The binder covered a patch of a bacterial putative phosphoglycolate phosphatase where nonpolar side chains on helices lay between loops rich in charged residues.

Target sequence: MPKAVIFDLDGTLVDSVHFHAEAWVKAFEQYGYHTAFDDVRQQIGKGGEYILPEFISEDEIEKNGDKISDYRKQYYQENFLPKVKSFPKVRELLERVKADGNQIVLASSARPKTVEHYQELLGIKDLINGVTSRGDVEQAKPNPDIFIAALNHFENVSKESVIVVGDSPYDAQAAEKISLSTVGVLCGGFSEDVLKEAGCIAIYKDPADLLDHYEESPLSS

Starting sequence of the 66-residue minibinder: MTEEEQLAEFAEFIDLTFNNGLLSEFLAEVKRVAKEEGKSRREVMRELQYEYKDELIEIDRRRRAQ

Structure prediction before any mutation:
Amino acid sequence: MPKAVIFDLDGTLVDSVHFHAEAWVKAFEQYGYHTAFDDVRQQIGKGGEYILPEFISEDEIEKNGDKISDYRKQYYQENFLPKVKSFPKVRELLERVKADGNQIVLASSARPKTVEHYQELLGIKDLINGVTSRGDVEQAKPNPDIFIAALNHFENVSKESVIVVGDSPYDAQAAEKISLSTVGVLCGGFSEDVLKEAGCIAIYKDPADLLDHYEESPLSS
Amino acid sequence: MTEEEQLAEFAEFIDLTFNNGLLSEFLAEVKRVAKEEGKSRREVMRELQYEYKDELIEIDRRRRAQ
């Protein structure tokens, strides 16, 4: 009997994962490091401090890590953010969640301005009970901090009544650390096997598919 | 204590604070202490977890009995 839903944004509600991966590839290239798009793509959804060591050494991180991360953020904001589109039926899905009397909180690794842009793009501000962004926490996914902060926005809800909706294994890993269940979506580009292995309790193609099967889903009471 | 056991205790502590309406106060205290003592919020969370766990268990027991 869920009473509250936490939604991730990038790769879950907005079709942005490719753009994030490209921004990282460009940022690495700017500092002389060559990375394969597909390798970087598999890392999207966790914090940059966990992405960097997949591709460069500890010494290189100490030297250039902050510069790479800052370049990536700026590059994404200037070149890709204006191009990001919604996945289909996102507002309709969130309306369906609200129709059951459930509360909705957004939990995003993105900066506050980016999250605001996404809310405007999706037309969902009137449906949202709270927003948690990267700046609200010290530790990024797969640490649970963003979901702990998201919990703090709910009122009169028990923790066992909370479901996370995300697109990456890092969402499920973060949620599991505080015993939250995750519904996964494939539209962010991770395979069903990866999401199952990470602990997702149900998997749908995208927000429209979740909406079409809402009555059978963990989101339905 | 193993890493798995530490995570399980942390998850239970989050349950206790959230289900008893104390999470906001806990997070505010963590932020305040971390700033005052120059510690990470994670370190402070663990210290306060140990300090308040028994009290929170009793608070939860009383709430569930209502």
């Amino acid at each position: 009997m869920p009473k509250a839903v936490i939604f991730d944004l990038d790769g879950t509600l907005v079709d942005s994962v490719h753009f994030h991966a490209e921004a990282w590839v460009k940022a690495f290239e700017q500092y002389g490091y060559h990375t394969a798009f597909d390798d970087v793509r598999q890392q999207i959804g966790k914090g940059g401090e966990y992405i960097l060591p997949e591709f460069i050494s500890e010494d290189e991180i100490e030297k250039n890590g902050d510069k790479i991360s800052d370049y990536r953020k700026q590059y994404y904001q200037e070149n890709f953010l204006p191009k990001v589109k919604s996945f289909p039926k996102v507002r309709e899905l969130l309306e369906r969640v609200k129709a059951d009397g459930n509360q909705i909180v957004l939990a995003s690794s993105a900066r506050p301005k980016t999250v605001e842009h996404y809310q405007e793009l999706l037309g969902i501000k009137d449906l949202i009970n709270g927003v948690t962004s990267r700046g609200d926490v010290e530790q990024a996914k797969p640490n649970p901090d963003i979901f702990i902060a998201a919990l703090n926005h709910f009122e009169n809800v028990s923790k066992e009544s909370v479901i996370v909706v995300g697109d990456s294994p890092y969402d499920a890993q973060a949620a599991e650390k505080i015993s939250l269940s995750t519904v996964g979506v494939l539209c962010g580009g991770f395979s069903e096997d990866v999401l199952k292995e990470a602990g997702c309790i149900a998997i749908y193609k995208d927000p429209a598919d979740l909406l079409d099967h809402y009555e059978e889903s963990p989101l339905s009471s | 204590m193993t890493e798995e056991e530490q995570l399980a205790e942390f998850a239970e502590f989050i349950d206790l604070t959230f289900n008893n309406g104390l999470l906001s106060e806990f997070l505010a205290e963590v932020k305040r202490v971390a700033k005052e003592e120059g510690k990470s919020r994670r370190e402070v969370m663990r210290e306060l977890q140990y300090e308040y766990k028994d009290e929170l268990i009793e608070i939860d027991r009383r709430r569930r009995a209502q």

Target I148, L151 and I178 formed the nonpolar center, flanked by the loops carrying E138 and K159. Throughout, residues numbered above 66 belong to the target, and every replacement is in the binder. All structures and effects on binding were computational predictions, not measurements.

## Design 1: L7Q+Y52H

L7, in helix 1, lay against target K177, while Y52, in helix 3, had no stable target contact. Applied to the starting sequence, L7Q+Y52H was predicted to favor binding and became the running best. Q7 still touched K177 and added a hydrogen bond to its backbone. Binder R41 gained one to the backbone of D136, and N19 lost contact with S158. The new amide plausibly helped, but neither replacement was tested alone.

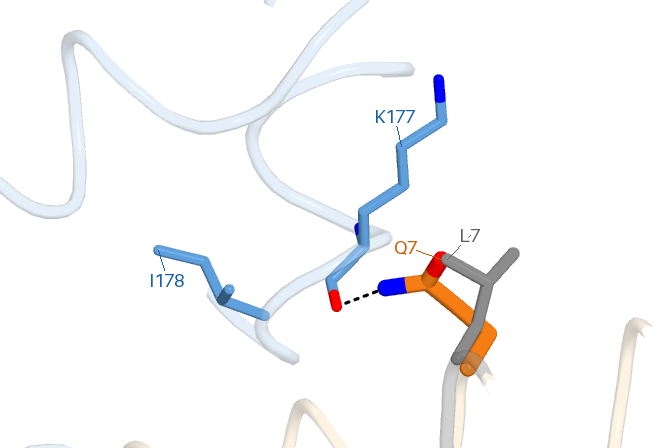
L7Q beside target K177 and I178, with the old side chain gray, the new one orange and target residues blue. Only one of the repeated predictions is pictured each time, with dashes for its possible hydrogen bonds; a bond that most other predictions lack is treated as absent in the text.

## Design 2: Q7N+R41M

Q7 bonded to the K177 backbone, and R41, in helix 3, formed a salt bridge with E138 besides its bond to D136. The modeled complex suggested that Q7N+R41M loosened binding relative to the running best, and the pair was dropped. N7, one methylene shorter, no longer reached K177. M41 kept the packing and backbone hydrogen bond with E138 but lost the salt bridge and the D136 bond. Losses at either position could have outweighed a new contact between binder R42 and Q139.

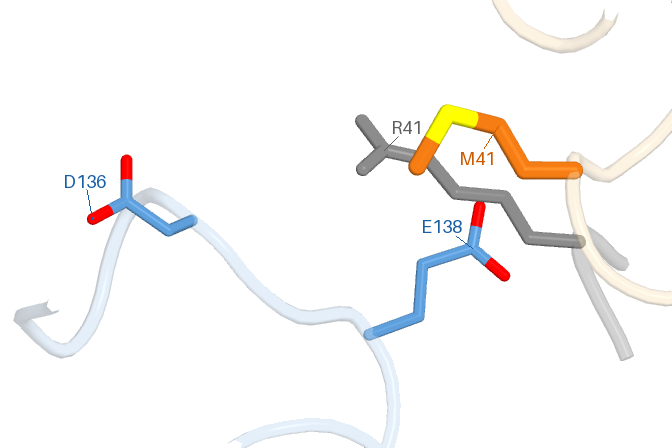
R41M beside target D136 and E138.

## Design 3: D15A

D15, in helix 1, formed a salt bridge with target K159. D15A improved predicted binding and was carried forward. A15 still touched K159, and although R41 lost its bond to D136, binder N19 regained S158 and hydrogen-bonded to E160. Removing a negative charge near E160 may have let this loop fit better, repaying the lost salt bridge.

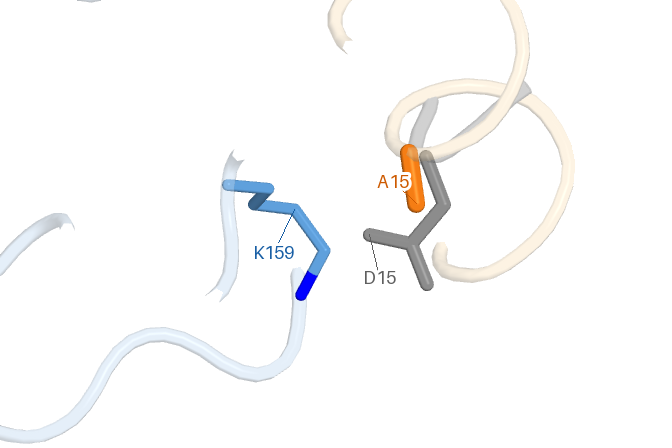
D15A beside target K159.

## Design 4: N19S

N19, in helix 1, touched S158 and hydrogen-bonded to E160 and the K159 backbone. In the running best, N19S was computed to disfavor binding strongly and was discarded. S19 kept none of these contacts, probably because serine was too short to stand in for the amide.

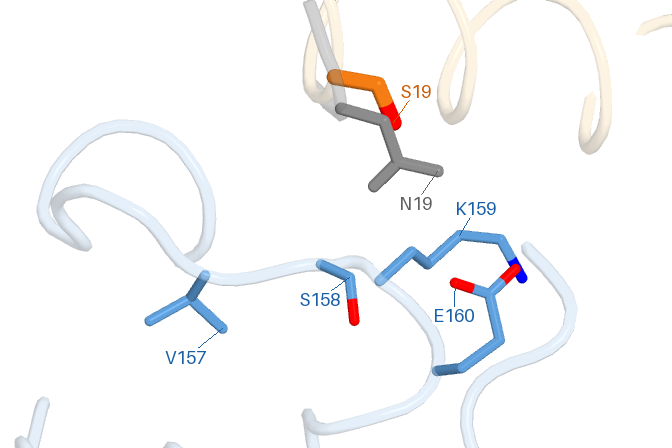
N19S beside target V157, S158, K159 and E160.

## Design 5: F18R+R42G

F18, in helix 1, nestled among target L151, F154, V157, S158 and K159, while R42, in helix 3, paired with the charge of D145. Modeling suggested that F18R+R42G greatly loosened binding, so the running best stood. The binder could not be placed reliably. A charge in a largely nonpolar pocket, a lost salt bridge and a helix-destabilizing glycine were all possible causes.

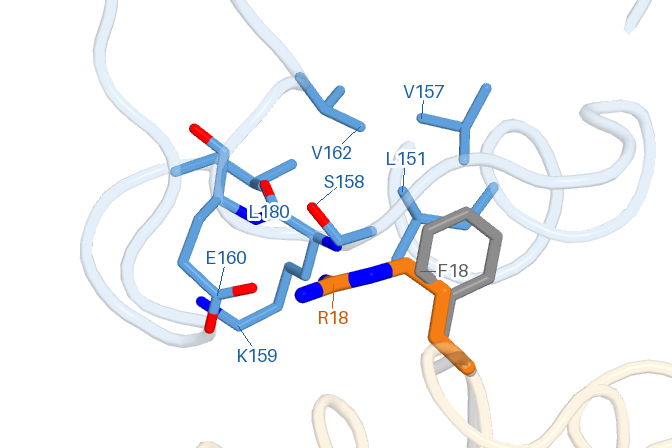
F18R laid onto the earlier pose, near target L151, V157, S158 and K159.

## Design 6: L23Y

L23, in helix 2, rested on target L151 and N152. L23Y sharply weakened predicted binding and was not kept. No dependable binding arrangement emerged, perhaps because tyrosine was too bulky for a space that suited leucine.

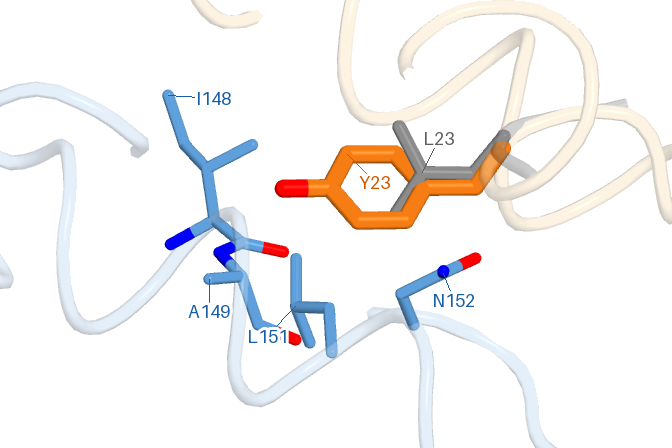
L23Y laid onto the earlier pose, near target I148, A149, L151 and N152.

## Design 7: L23Y+R41F

L23 touched L151 and N152, and R41 held E138 through packing, a backbone hydrogen bond and a salt bridge. Applied to the running best, L23Y+R41F was predicted to disfavor binding heavily and was set aside. The binder's placement was again uncertain. Since L23Y alone had done the same, little could be inferred about F41.

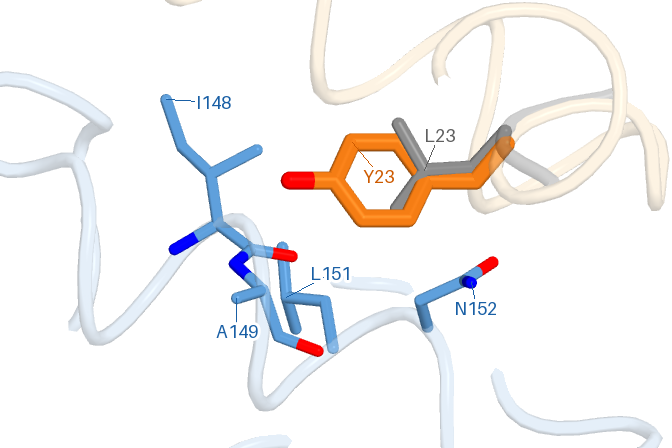
L23Y from the paired replacement, laid onto the earlier pose near target I148, A149, L151 and N152.

## Design 8: R41W

R41 contacted only E138 in the running best. The modeled complex suggested that R41W tightened binding, and it was adopted. W41 gave up the salt bridge but kept the backbone hydrogen bond and spread across D136, V137 and E138. Broad coverage of the loop apparently mattered more than charge pairing, whereas the slimmer M41 had touched only E138.

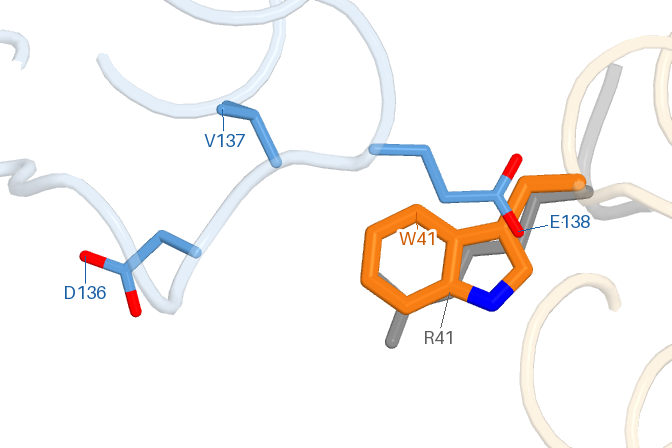
R41W beside target D136, V137 and E138.

## Design 9: E43Q

E43, in helix 3, made no lasting contact with the target. E43Q had essentially no effect on predicted binding and was not retained. Q43 made none either, so this charge probably mattered little to the interface.

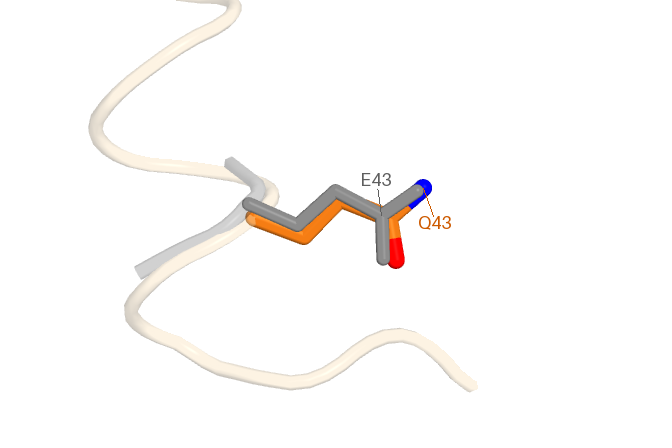
E43Q, with no target residue close enough to draw.

## Design 10: F18I

F18 occupied the pocket lined by L151, F154, V157, S158 and K159. Introduced into the running best, F18I was computed to disfavor binding greatly and was dropped. I18 touched the same residues except F154, and binder N19 lost its bond to E160. Nonpolar character alone seemed insufficient: the larger, flat ring may have both filled the pocket and helped position N19.

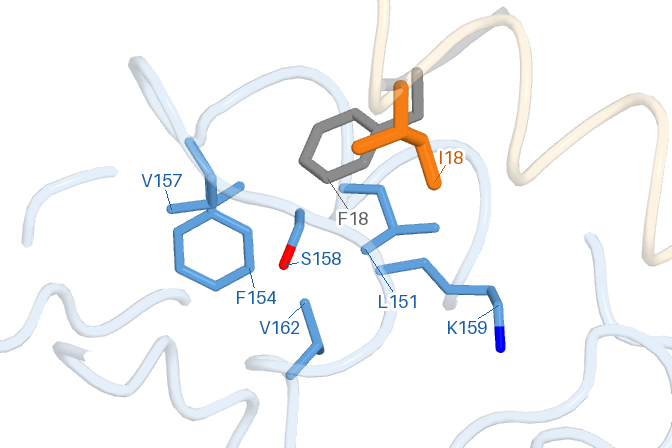
F18I among target L151, F154, V157, S158, K159 and V162.

## Design 11: A11H+L23I

A11, in helix 1, sat against I178, and L23 against L151 and N152. Modeling indicated much looser binding for A11H+L23I, leaving the running best unchanged. The binder adopted a different pose, with H11 touching P144 and hydrogen-bonding to D145, and I23 meeting V157 and S158. Either histidine's bulk or isoleucine's branching near the backbone could have spoiled the original fit.

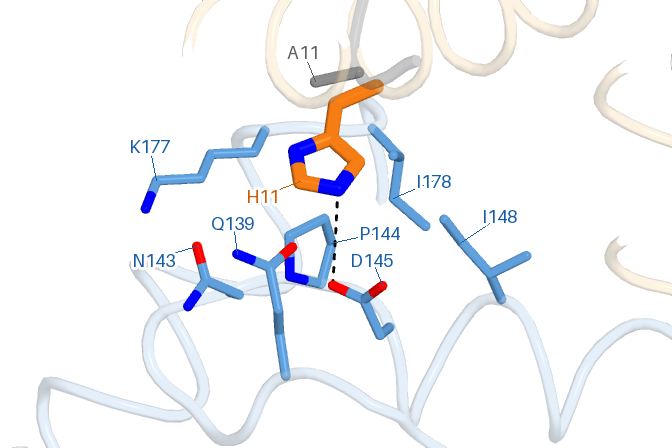
A11H with the old binder laid onto the new pose, near target P144, D145, I148 and I178.

## Design 12: V33I

V33, in helix 2, had no consistent partner on the target. V33I improved predicted binding and joined the running best. I33 also stayed off the interface, but binder K31 gained a salt bridge with D136. The extra methylene may have adjusted packing within the binder, bringing K31 toward the acidic loop.

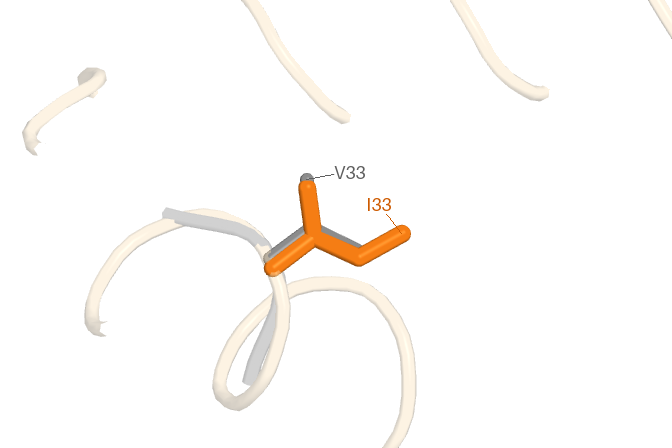
V33I, with no target residue close enough to draw.

## Design 13: T17V

T17, in helix 1, lacked a stable target contact. Applied to the running best, T17V was about neutral for predicted binding and was not kept. V17 found no partner either, although binder R42 now touched P144. Exchanging a hydroxyl for a methyl preserved the side chain's shape, which probably limited the effect.

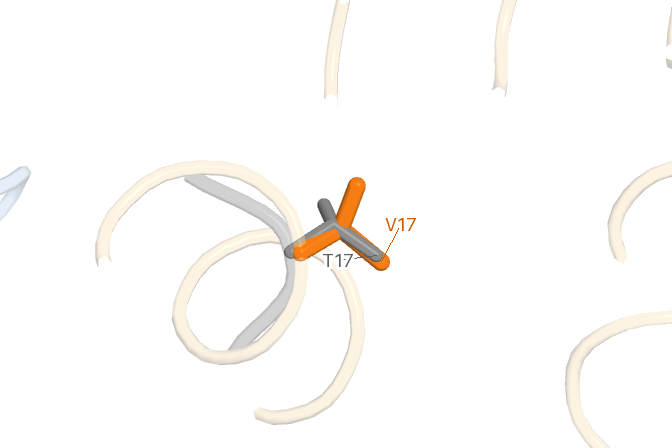
T17V, with no target residue close enough to draw.

## Design 14: T17V+E25Q

Neither T17 nor E25, in helix 2, engaged the target persistently. The modeled complex suggested that T17V+E25Q tightened binding, and both were carried forward. Neither new residue engaged it either, and F18 lost contact with F154, so the contacts did not explain the gain. Because T17V alone had been neutral, the comparison pointed to E25Q, by itself or together with V17.

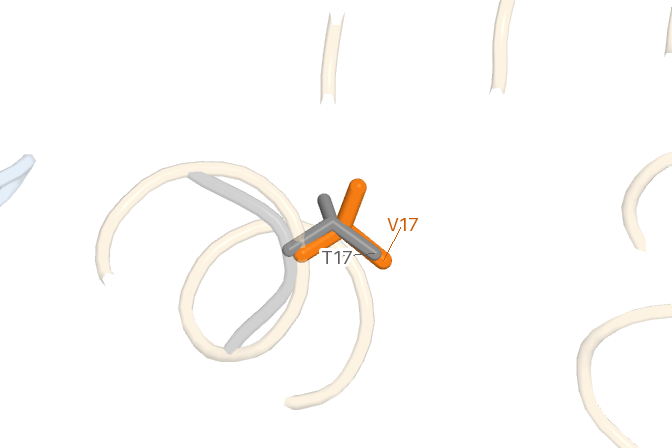
T17V from the paired replacement, with no target residue close enough to draw.

## Design 15: A11V+W41L

A11 touched I178, and W41 covered D136, V137 and E138. A11V+W41L greatly weakened predicted binding and was discarded. The modeled complex was too uncertain to assign contacts. Valine may have crowded I178, or leucine may have covered too little of the loop, but the effects could not be separated.

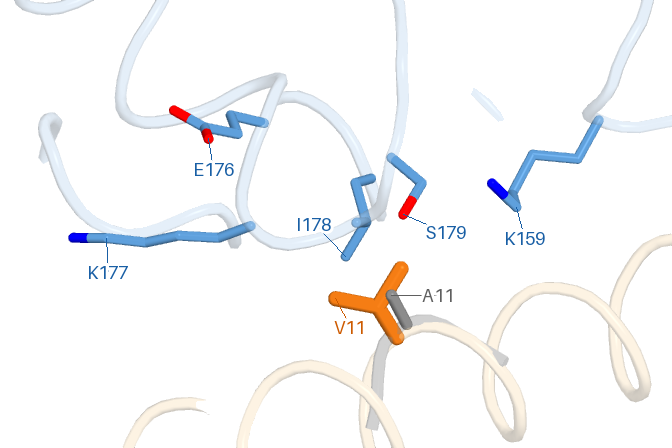
A11V laid onto the earlier pose, near target K177, I178 and S179.

## What the predictions favored

Design 14 was the best overall, with far better predicted binding than the start and a confidently modeled interface. It carried L7Q+D15A+T17V+E25Q+V33I+R41W+Y52H.

Final sequence: MTEEEQQAEFAEFIALVFNNGLLSQFLAEVKRIAKEEGKSWREVMRELQYEHKDELIEIDRRRRAQ

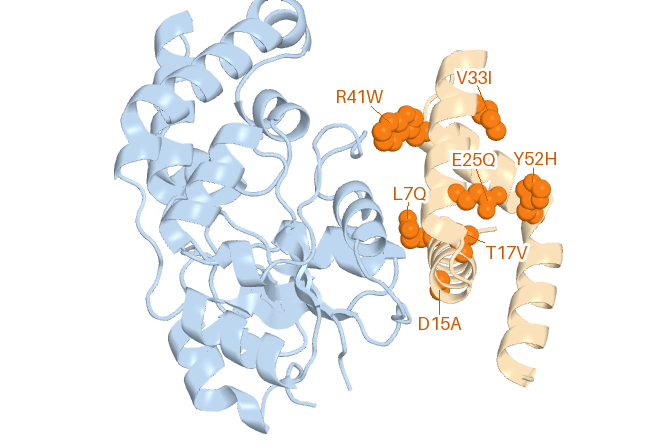
The final complex, with the target pale blue, the binder pale orange and side chains that differ from the start as orange spheres.

The predictions favored a closely fitted nonpolar center, with binder F10, A11, I14, L23 and L27 covering target I148, L151 and I178, and an aromatic ring at position 18 between L151 and the K159 loop. At the rim, they favored amides long enough to reach the target backbone, N19 and probably Q7, and alanine over aspartate at position 15. The acidic loop from D136 to E138 was best matched by a broad tryptophan at 41, with K31 supplying a positive charge. Replacements off the interface, at 33 and apparently 25, also helped.

The changes to avoid, by these predictions, were isoleucine at 18, a shortened side chain at 19 and a bulky ring at 23. A charge at 18, larger residues at 11 and leucine or methionine at 41 were also suspect, although each was tested only alongside another replacement.